Target: nucleotide kinase from Bacillota

Target sequence: MHIFLTGEIQVGKSTIVDKALALCQVTYAGFRTYFGPDRGSPNRRLYLAAASGEKVYQEENSVVHFSENSPPQVFTERFDGYGAELVRCAGNQAQLIVMDECGSLEREALVFQQEILAAIEGPVPILGVIKQASSGWTDRIRCHPKVKLVSVCRENRDALPHIIALYLQQCL

Starting binder sequence: MTKEELKQFFLDMLDIVMEKGKERLNEALAKLKKALEKKIAGPNITEARKKAAEALLEQAKEFDKKVNQ

Predicted structure:
Amino acid sequence: MHIFLTGEIQVGKSTIVDKALALCQVTYAGFRTYFGPDRGSPNRRLYLAAASGEKVYQEENSVVHFSENSPPQVFTERFDGYGAELVRCAGNQAQLIVMDECGSLEREALVFQQEILAAIEGPVPILGVIKQASSGWTDRIRCHPKVKLVSVCRENRDALPHIIALYLQQCL
Amino acid sequence: MTKEELKQFFLDMLDIVMEKGKERLNEALAKLKKALEKKIAGPNITEARKKAAEALLEQAKEFDKKVNQ
Repeated sequence: MHIFLTGEIQVGKSTIVDKALALCQVTYAGFRTYFGPDRGSPNRRLYLAAASGEKVYQEENSVVHFSENSPPQVFTERFDGYGAELVRCAGNQAQLIVMDECGSLEREALVFQQEILAAIEGPVPILGVIKQASSGWTDRIRCHPKVKLVSVCRENRDALPHIIALYLQQCL
Repeated sequence: MTKEELKQFFLDMLDIVMEKGKERLNEALAKLKKALEKKIAGPNITEARKKAAEALLEQAKEFDKKVNQ
């Protein structure tokens, strides 16, 4: 079973991932998304990069540009290119695949989605995050028979990293 | 416990934590510790399996402390 976290915005899902990875002490690959130094701006950028290593804030790994009075600009081709490559290669590079975060912004990135769904069918365990306020293609993850969905709240979040780490260690 | 039994045990513990059942969590942890202590003391355990079970037992004790602080 793969583990996918969900829960309200800023409940600490990525922190649970980080803590679980630190407790497991396994090699991991896959992807993360994160904001850059401009995260407080209405014109902020969302970046996508390898799950391991330092955060990178370059045009090439910027996948969404937000605007104050317009819908966000989504660079679907960057999800389908660099993003899909990170997922496609992850199972051959590491003991664990990280997918933080899957959401509605990549709903048109069909290659990226197919690589994620193919990885879920594969043998390498996944620790992922699904944006709670997402639907459509992400429901294929939530309802997948190989996915254990874990709803995070403030009351349970402190216990979750240890149990997740203990579980994932049994999967290796 | 087999690896498959441990996997299922920890999946069940995720459900207990999501239900916020602290007493049920403490009962599950006590059961795990007893099973590991019995395995470590068993006559036919390999050194590698004993070391892995001892490491898991120590992690369960640390988790028990965290839950009950």

All structures and binding effects here are computed, not measured, and could be mistaken.

## Trial 1: F10I + G21D

Does F10→I + G21→D gain or lose predicted affinity relative to the starting design? Binder F10, in helix 1, rests against target L166, Y167 and Q170. G21, in a loop, has no lasting target contact.

Result: It gains a great deal of predicted affinity and becomes the running best. I10 keeps those partners and adds target I163, while D21 stays clear of the target. The compact, branched isoleucine may fit this largely hydrophobic patch better, but the two mutations are not tested separately.

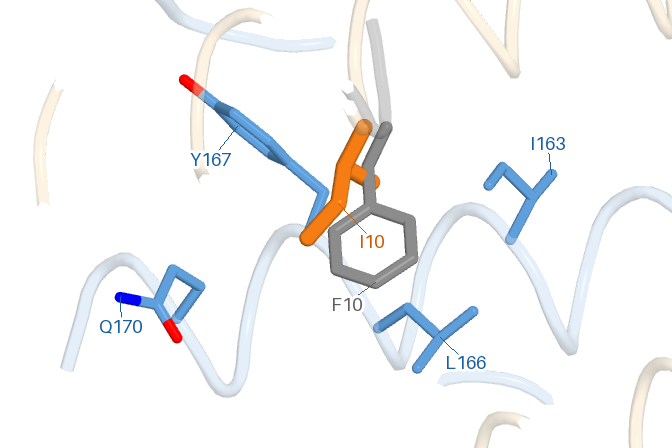
F10→I beside target I163, L166, Y167 and Q170, with the old side chain gray, the new one orange and target residues blue. Each close-up shows one of several predicted models, with close polar atoms joined by dashes; the description keeps to bonds found in a majority of the models.

## Trial 2: L11V

Is L11→V a predicted improvement over the running best? Binder L11, in helix 1, touches target M1 and Y167.

Result: No, it is a predicted step backward and is dropped. V11 touches the same residues, though its shorter side chain may fill the space less fully.

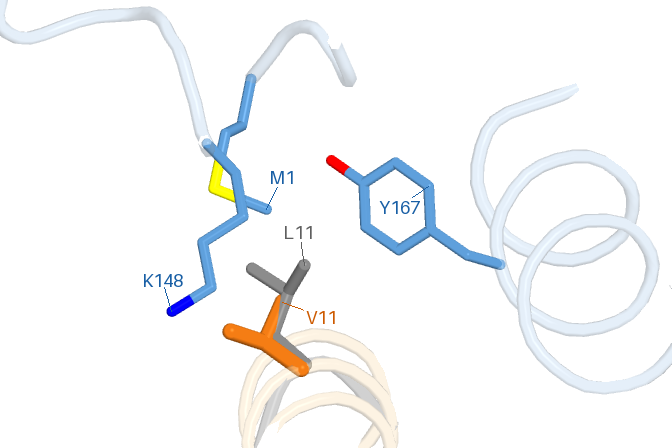
L11→V with target M1, K148 and Y167.

## Trial 3: L6Q + F63Y

Does L6→Q + F63→Y loosen the binder's modelled hold? Binder L6, in helix 1, touches target Q170. F63, in helix 3, lies against target A159, H162, I163 and L166.

Result: Yes, the modelled hold is reduced, and neither mutation is kept. Q6 forms a hydrogen bond with Q170, but Y63 loses L166, and binder I10 loses I163 and Q170. The new bond apparently does not make up for the lost packing.

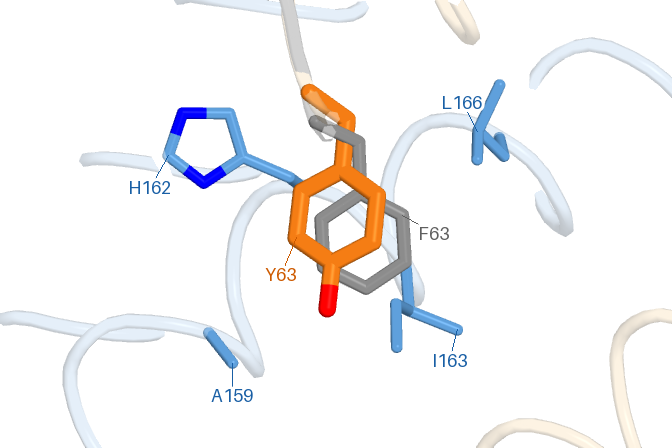
F63→Y with target A159, H162, I163 and L166.

## Trial 4: K3L

Does K3→L strengthen or weaken the predicted complex? Binder K3, near the start of helix 1, leans on target Q170.

Result: It does neither in the prediction, so K3 stays. L3 only grazes Q170, which suggests that packing at this edge contributes little.

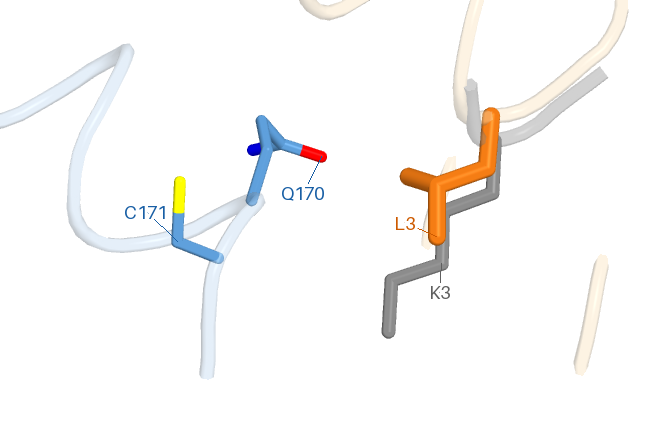
K3→L with target Q170 and C171.

## Trial 5: F63Y

Is predicted binding better after F63→Y alone? The ring of binder F63 contacts target A159, H162, I163 and L166.

Result: No, predicted binding is worse, and F63 stays. Y63 again loses L166, while binder I10 loses I163 and Q170, and L14 loses V150. The added hydroxyl may shift how the helices sit on the target. This mutation could account for the setback in trial 3 without L6→Q.

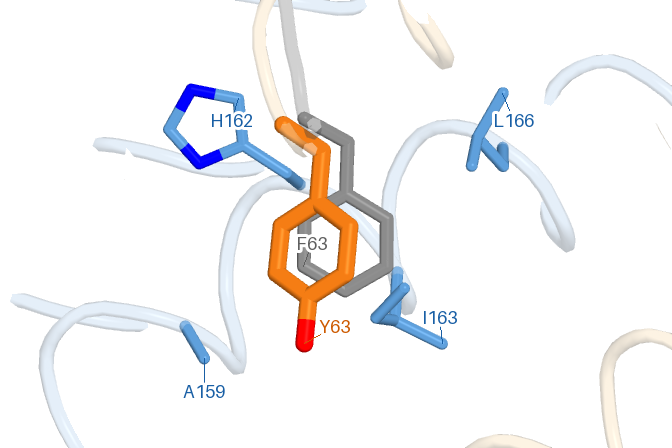
F63→Y on its own, with target A159, H162, I163 and L166.

## Trial 6: I10E

Does I10→E gain or lose predicted affinity? Binder I10 nestles among target I163, L166, Y167 and Q170.

Result: It loses a great deal of predicted affinity and is discarded. The model finds no reliable placement for the binder, so no new contacts can be described. Burying a negative charge against this patch is probably too costly.

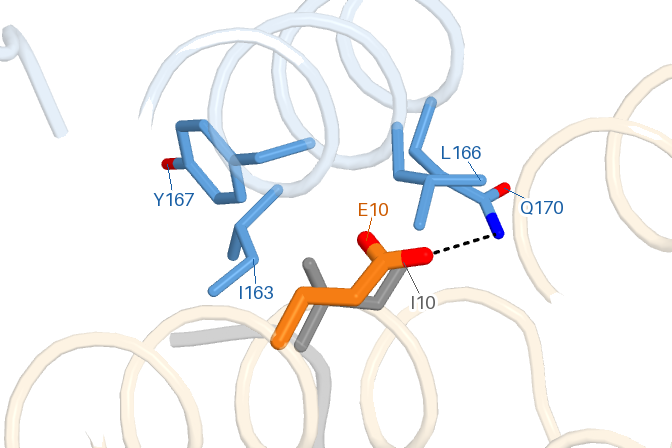
I10→E with target I163, L166, Y167 and Q170.

## Trial 7: M13F

Is M13→F expected to improve on the running best? Binder M13, in helix 1, touches target I163.

Result: No, it is a large predicted step backward, and M13 stays. F13 still meets I163, but binder I10 loses I163 and Q170, and L14 loses V150. A rigid ring may crowd a space to which flexible methionine can adapt.

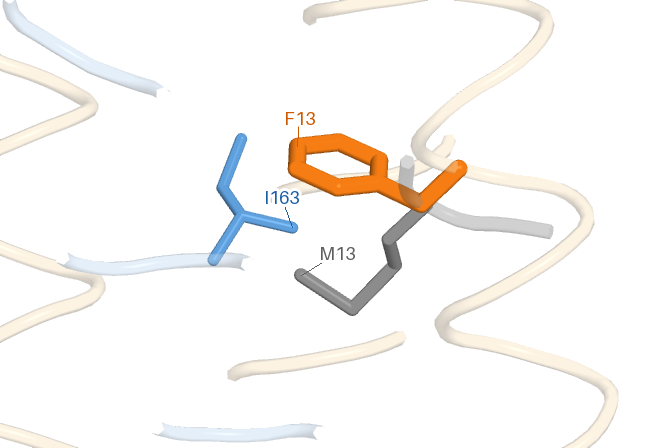
M13→F with target I163.

## Trial 8: I10M

Does I10→M reduce the modelled hold? Binder I10 contacts target I163, L166, Y167 and Q170.

Result: Yes, the modelled hold is reduced, so I10 stays. M10 keeps only L166 and Y167. Like the original phenylalanine, it misses I163, suggesting that isoleucine's branched shape matters as well as its hydrophobicity.

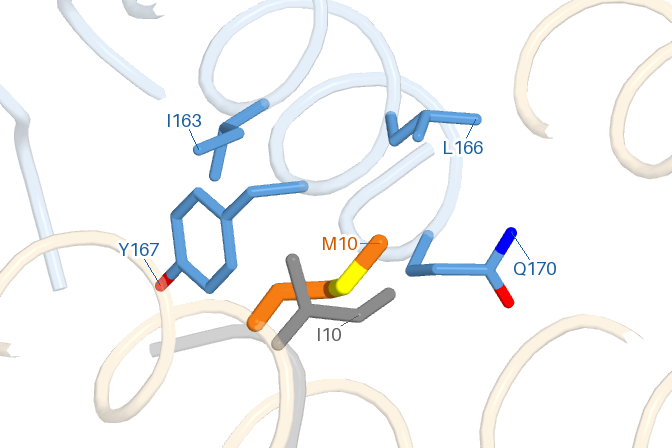
I10→M with target I163, L166, Y167 and Q170.

## Trial 9: Q59A

Does Q59→A strengthen or weaken the modelled complex? Binder Q59, in helix 3, touches target L166 and Q169 and forms a hydrogen bond with the backbone of target L23.

Result: It does neither in the model, and Q59 stays. A59 lacks the hydrogen bond and just brushes L166 and Q169. The bond may be worth little because water can satisfy the same polar groups.

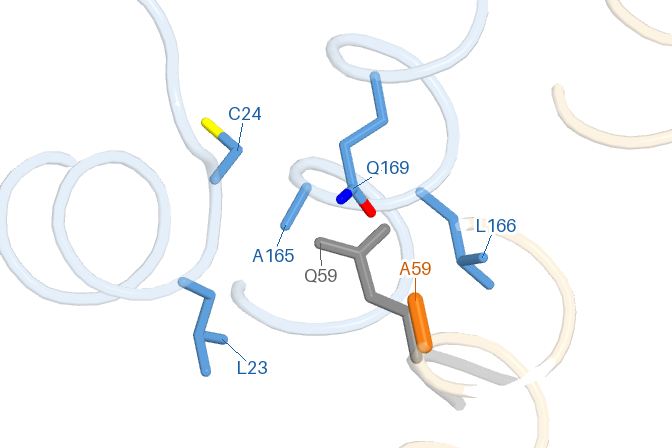
Q59→A with target L23, C24, A165, L166 and Q169.

## Trial 10: L6M

Is binding predicted to be better after L6→M? Binder L6 sits against target Q170.

Result: Yes, predicted binding is better, and this becomes the running best. M6 also touches Q170 and gains no new partner, so the contacts do not explain the improvement. Its flexible chain may simply settle more comfortably.

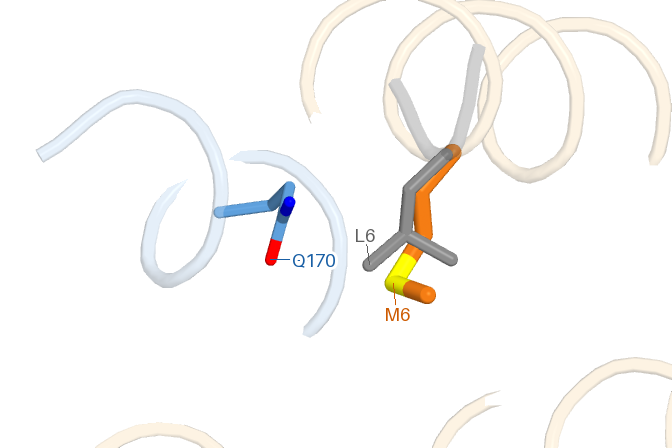
L6→M with target Q170.

## Trial 11: M6Q + L56F

Does M6→Q + L56→F raise or lower predicted affinity? Binder M6 touches target Q170, and L56, in helix 3, touches target L166, Q169 and Q170.

Result: Predicted affinity falls sharply, and both mutations are dropped. Q6 hardly reaches Q170, F56 loses Q169, and binder V17 loses I163. The polar group at 6, the bulky ring at 56, or both could be responsible.

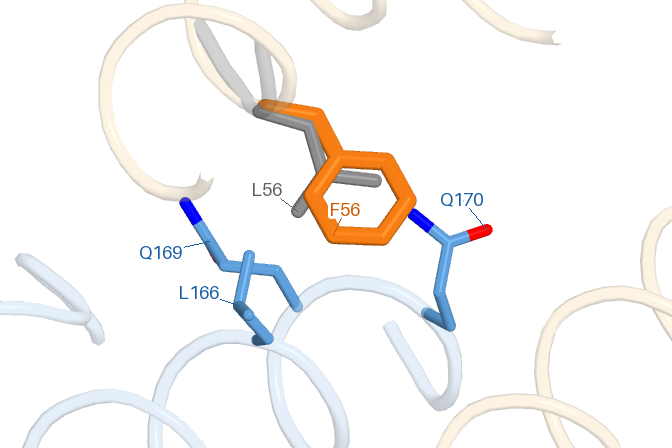
L56→F with target L166, Q169 and Q170.

## Trial 12: L25R

Is L25→R a predicted improvement over the running best? Binder L25, in helix 2, makes no consistent contact with the target.

Result: Yes, it is a large predicted improvement and becomes the running best. R25 forms a salt bridge with target E155. The pose also adjusts: binder K3 hydrogen-bonds to the backbone of Q170, and the V17 backbone to N156, while I10 loses Q170, L11 trades M1 for K148, and V17 loses L160. The long, positive arginine likely anchors the binder to an acidic loop residue that leucine cannot engage.

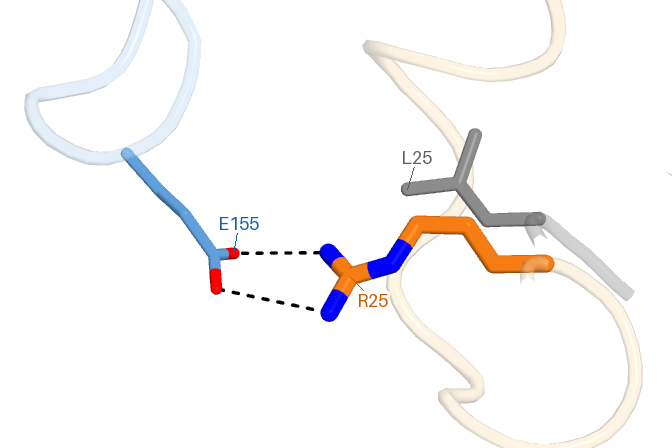
L25→R with target E155, the old binder laid onto the new pose.

## Trial 13: L14Y + M18I

Does L14→Y + M18→I loosen the predicted hold? In the binder's helix 1, L14 contacts target K148, V150 and I163, and M18 contacts target V150 and S151.

Result: Yes, the predicted hold is reduced, and neither mutation is kept. I18 retains methionine's partners, while Y14 adds I3, L160, I164 and Y167. However, binder I10 and Q59 both lose I163. Tyrosine may wedge its neighbors away, though I18 could share the blame. Touching more of the target does not guarantee a better fit.

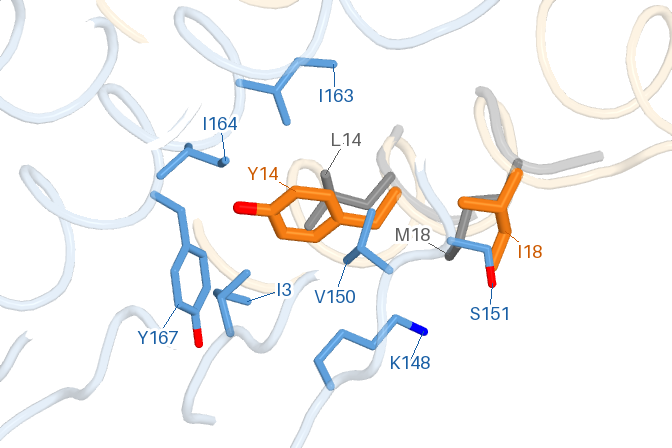
L14→Y + M18→I with target I3, K148, V150, S151, I163, I164 and Y167.

## Trial 14: L14R

Does L14→R strengthen or weaken the computed complex? Binder L14 lies against target K148, V150 and I163.

Result: It greatly weakens the computed complex, so L14 stays. R14 keeps V150 and hydrogen-bonds to the backbone of L149, but loses K148 and I163. Binder D15 also loses its salt bridge with K148. A positive charge probably suits neither the hydrophobic surface nor the nearby lysine.

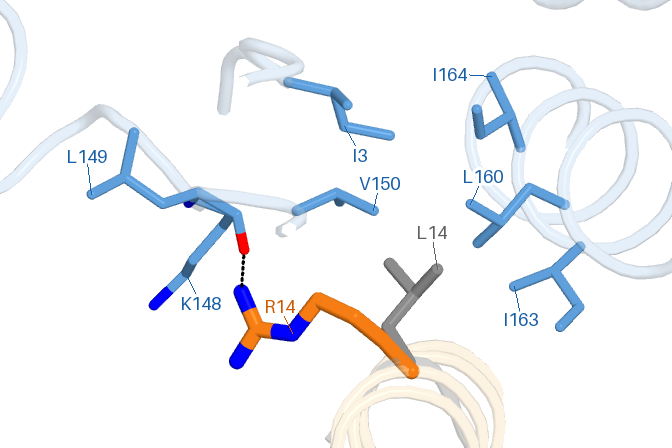
L14→R with target I3, K148, L149, V150, L160, I163 and I164.

## Trial 15: L56R

Is predicted binding better after L56→R? In the running best, binder L56 rests on target L166.

Result: No, predicted binding is far worse, and L56 stays. R56 still touches L166, but binder A55 loses that residue, Q59 loses I163, and the salt bridge from R25 to E155 disappears. With no acidic partner here, arginine may push the binder out of position.

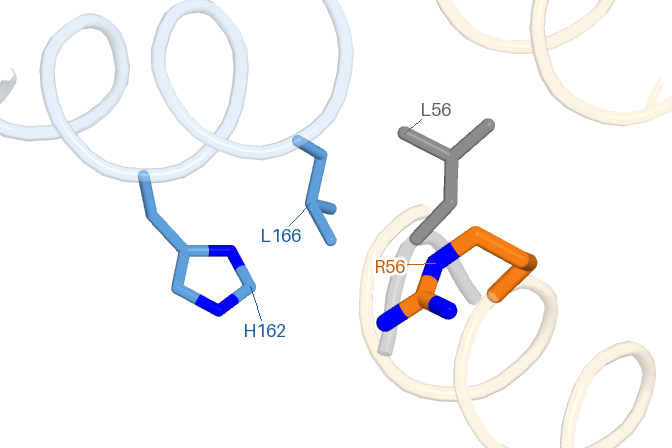
L56→R with target H162 and L166.

## What this target wants from a binder

The best design comes from trial 12 and carries L6→M + F10→I + G21→D + L25→R. Its modelled interface is confident, and its predicted binding is far better than that of the start.

Final binder sequence: MTKEEMKQFILDMLDIVMEKDKERRNEALAKLKKALEKKIAGPNITEARKKAAEALLEQAKEFDKKVNQ

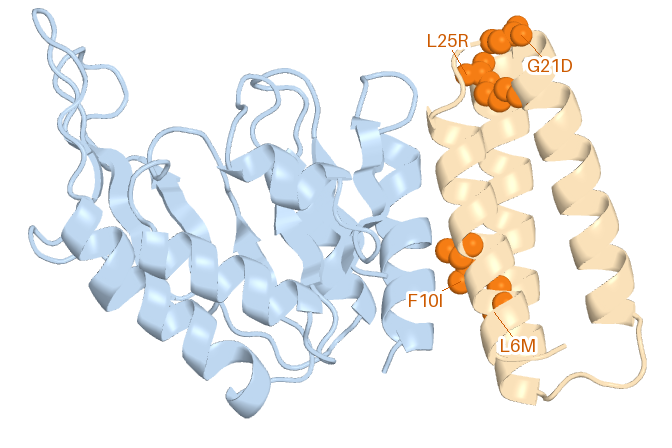
The final complex, with the target pale blue, the binder pale orange and side chains that differ from the start as orange spheres.

The predictions favor closely fitting hydrophobic side chains against target I163, L166, Y167 and V150. In the binder's helix 1, that means branched isoleucine at 10, leucine at 11 and 14, and flexible methionine at 13, with another methionine at 6 beside target Q170. In helix 3, they favor leucine at 56 and phenylalanine over tyrosine at 63, although that ring moves to target N156 in the final pose.

Charges are favored where they meet an opposite charge, most clearly binder R25 with target E155. The final model also pairs binder D15 with target K148 and binder K66 with target D158, though neither is tested by mutation. Binder positions 3 and 59 tolerated the substitutions tried, and the contribution of D21 remains unknown.

The predictions argue against charges at binder positions 10, 14 and 56, a shorter side chain at 11, and a ring at 13. Rings at 14 and 56 are also suspect, but appear only alongside other mutations. An extra hydrogen bond or a wider reach is not favored when it comes at the expense of the central hydrophobic packing.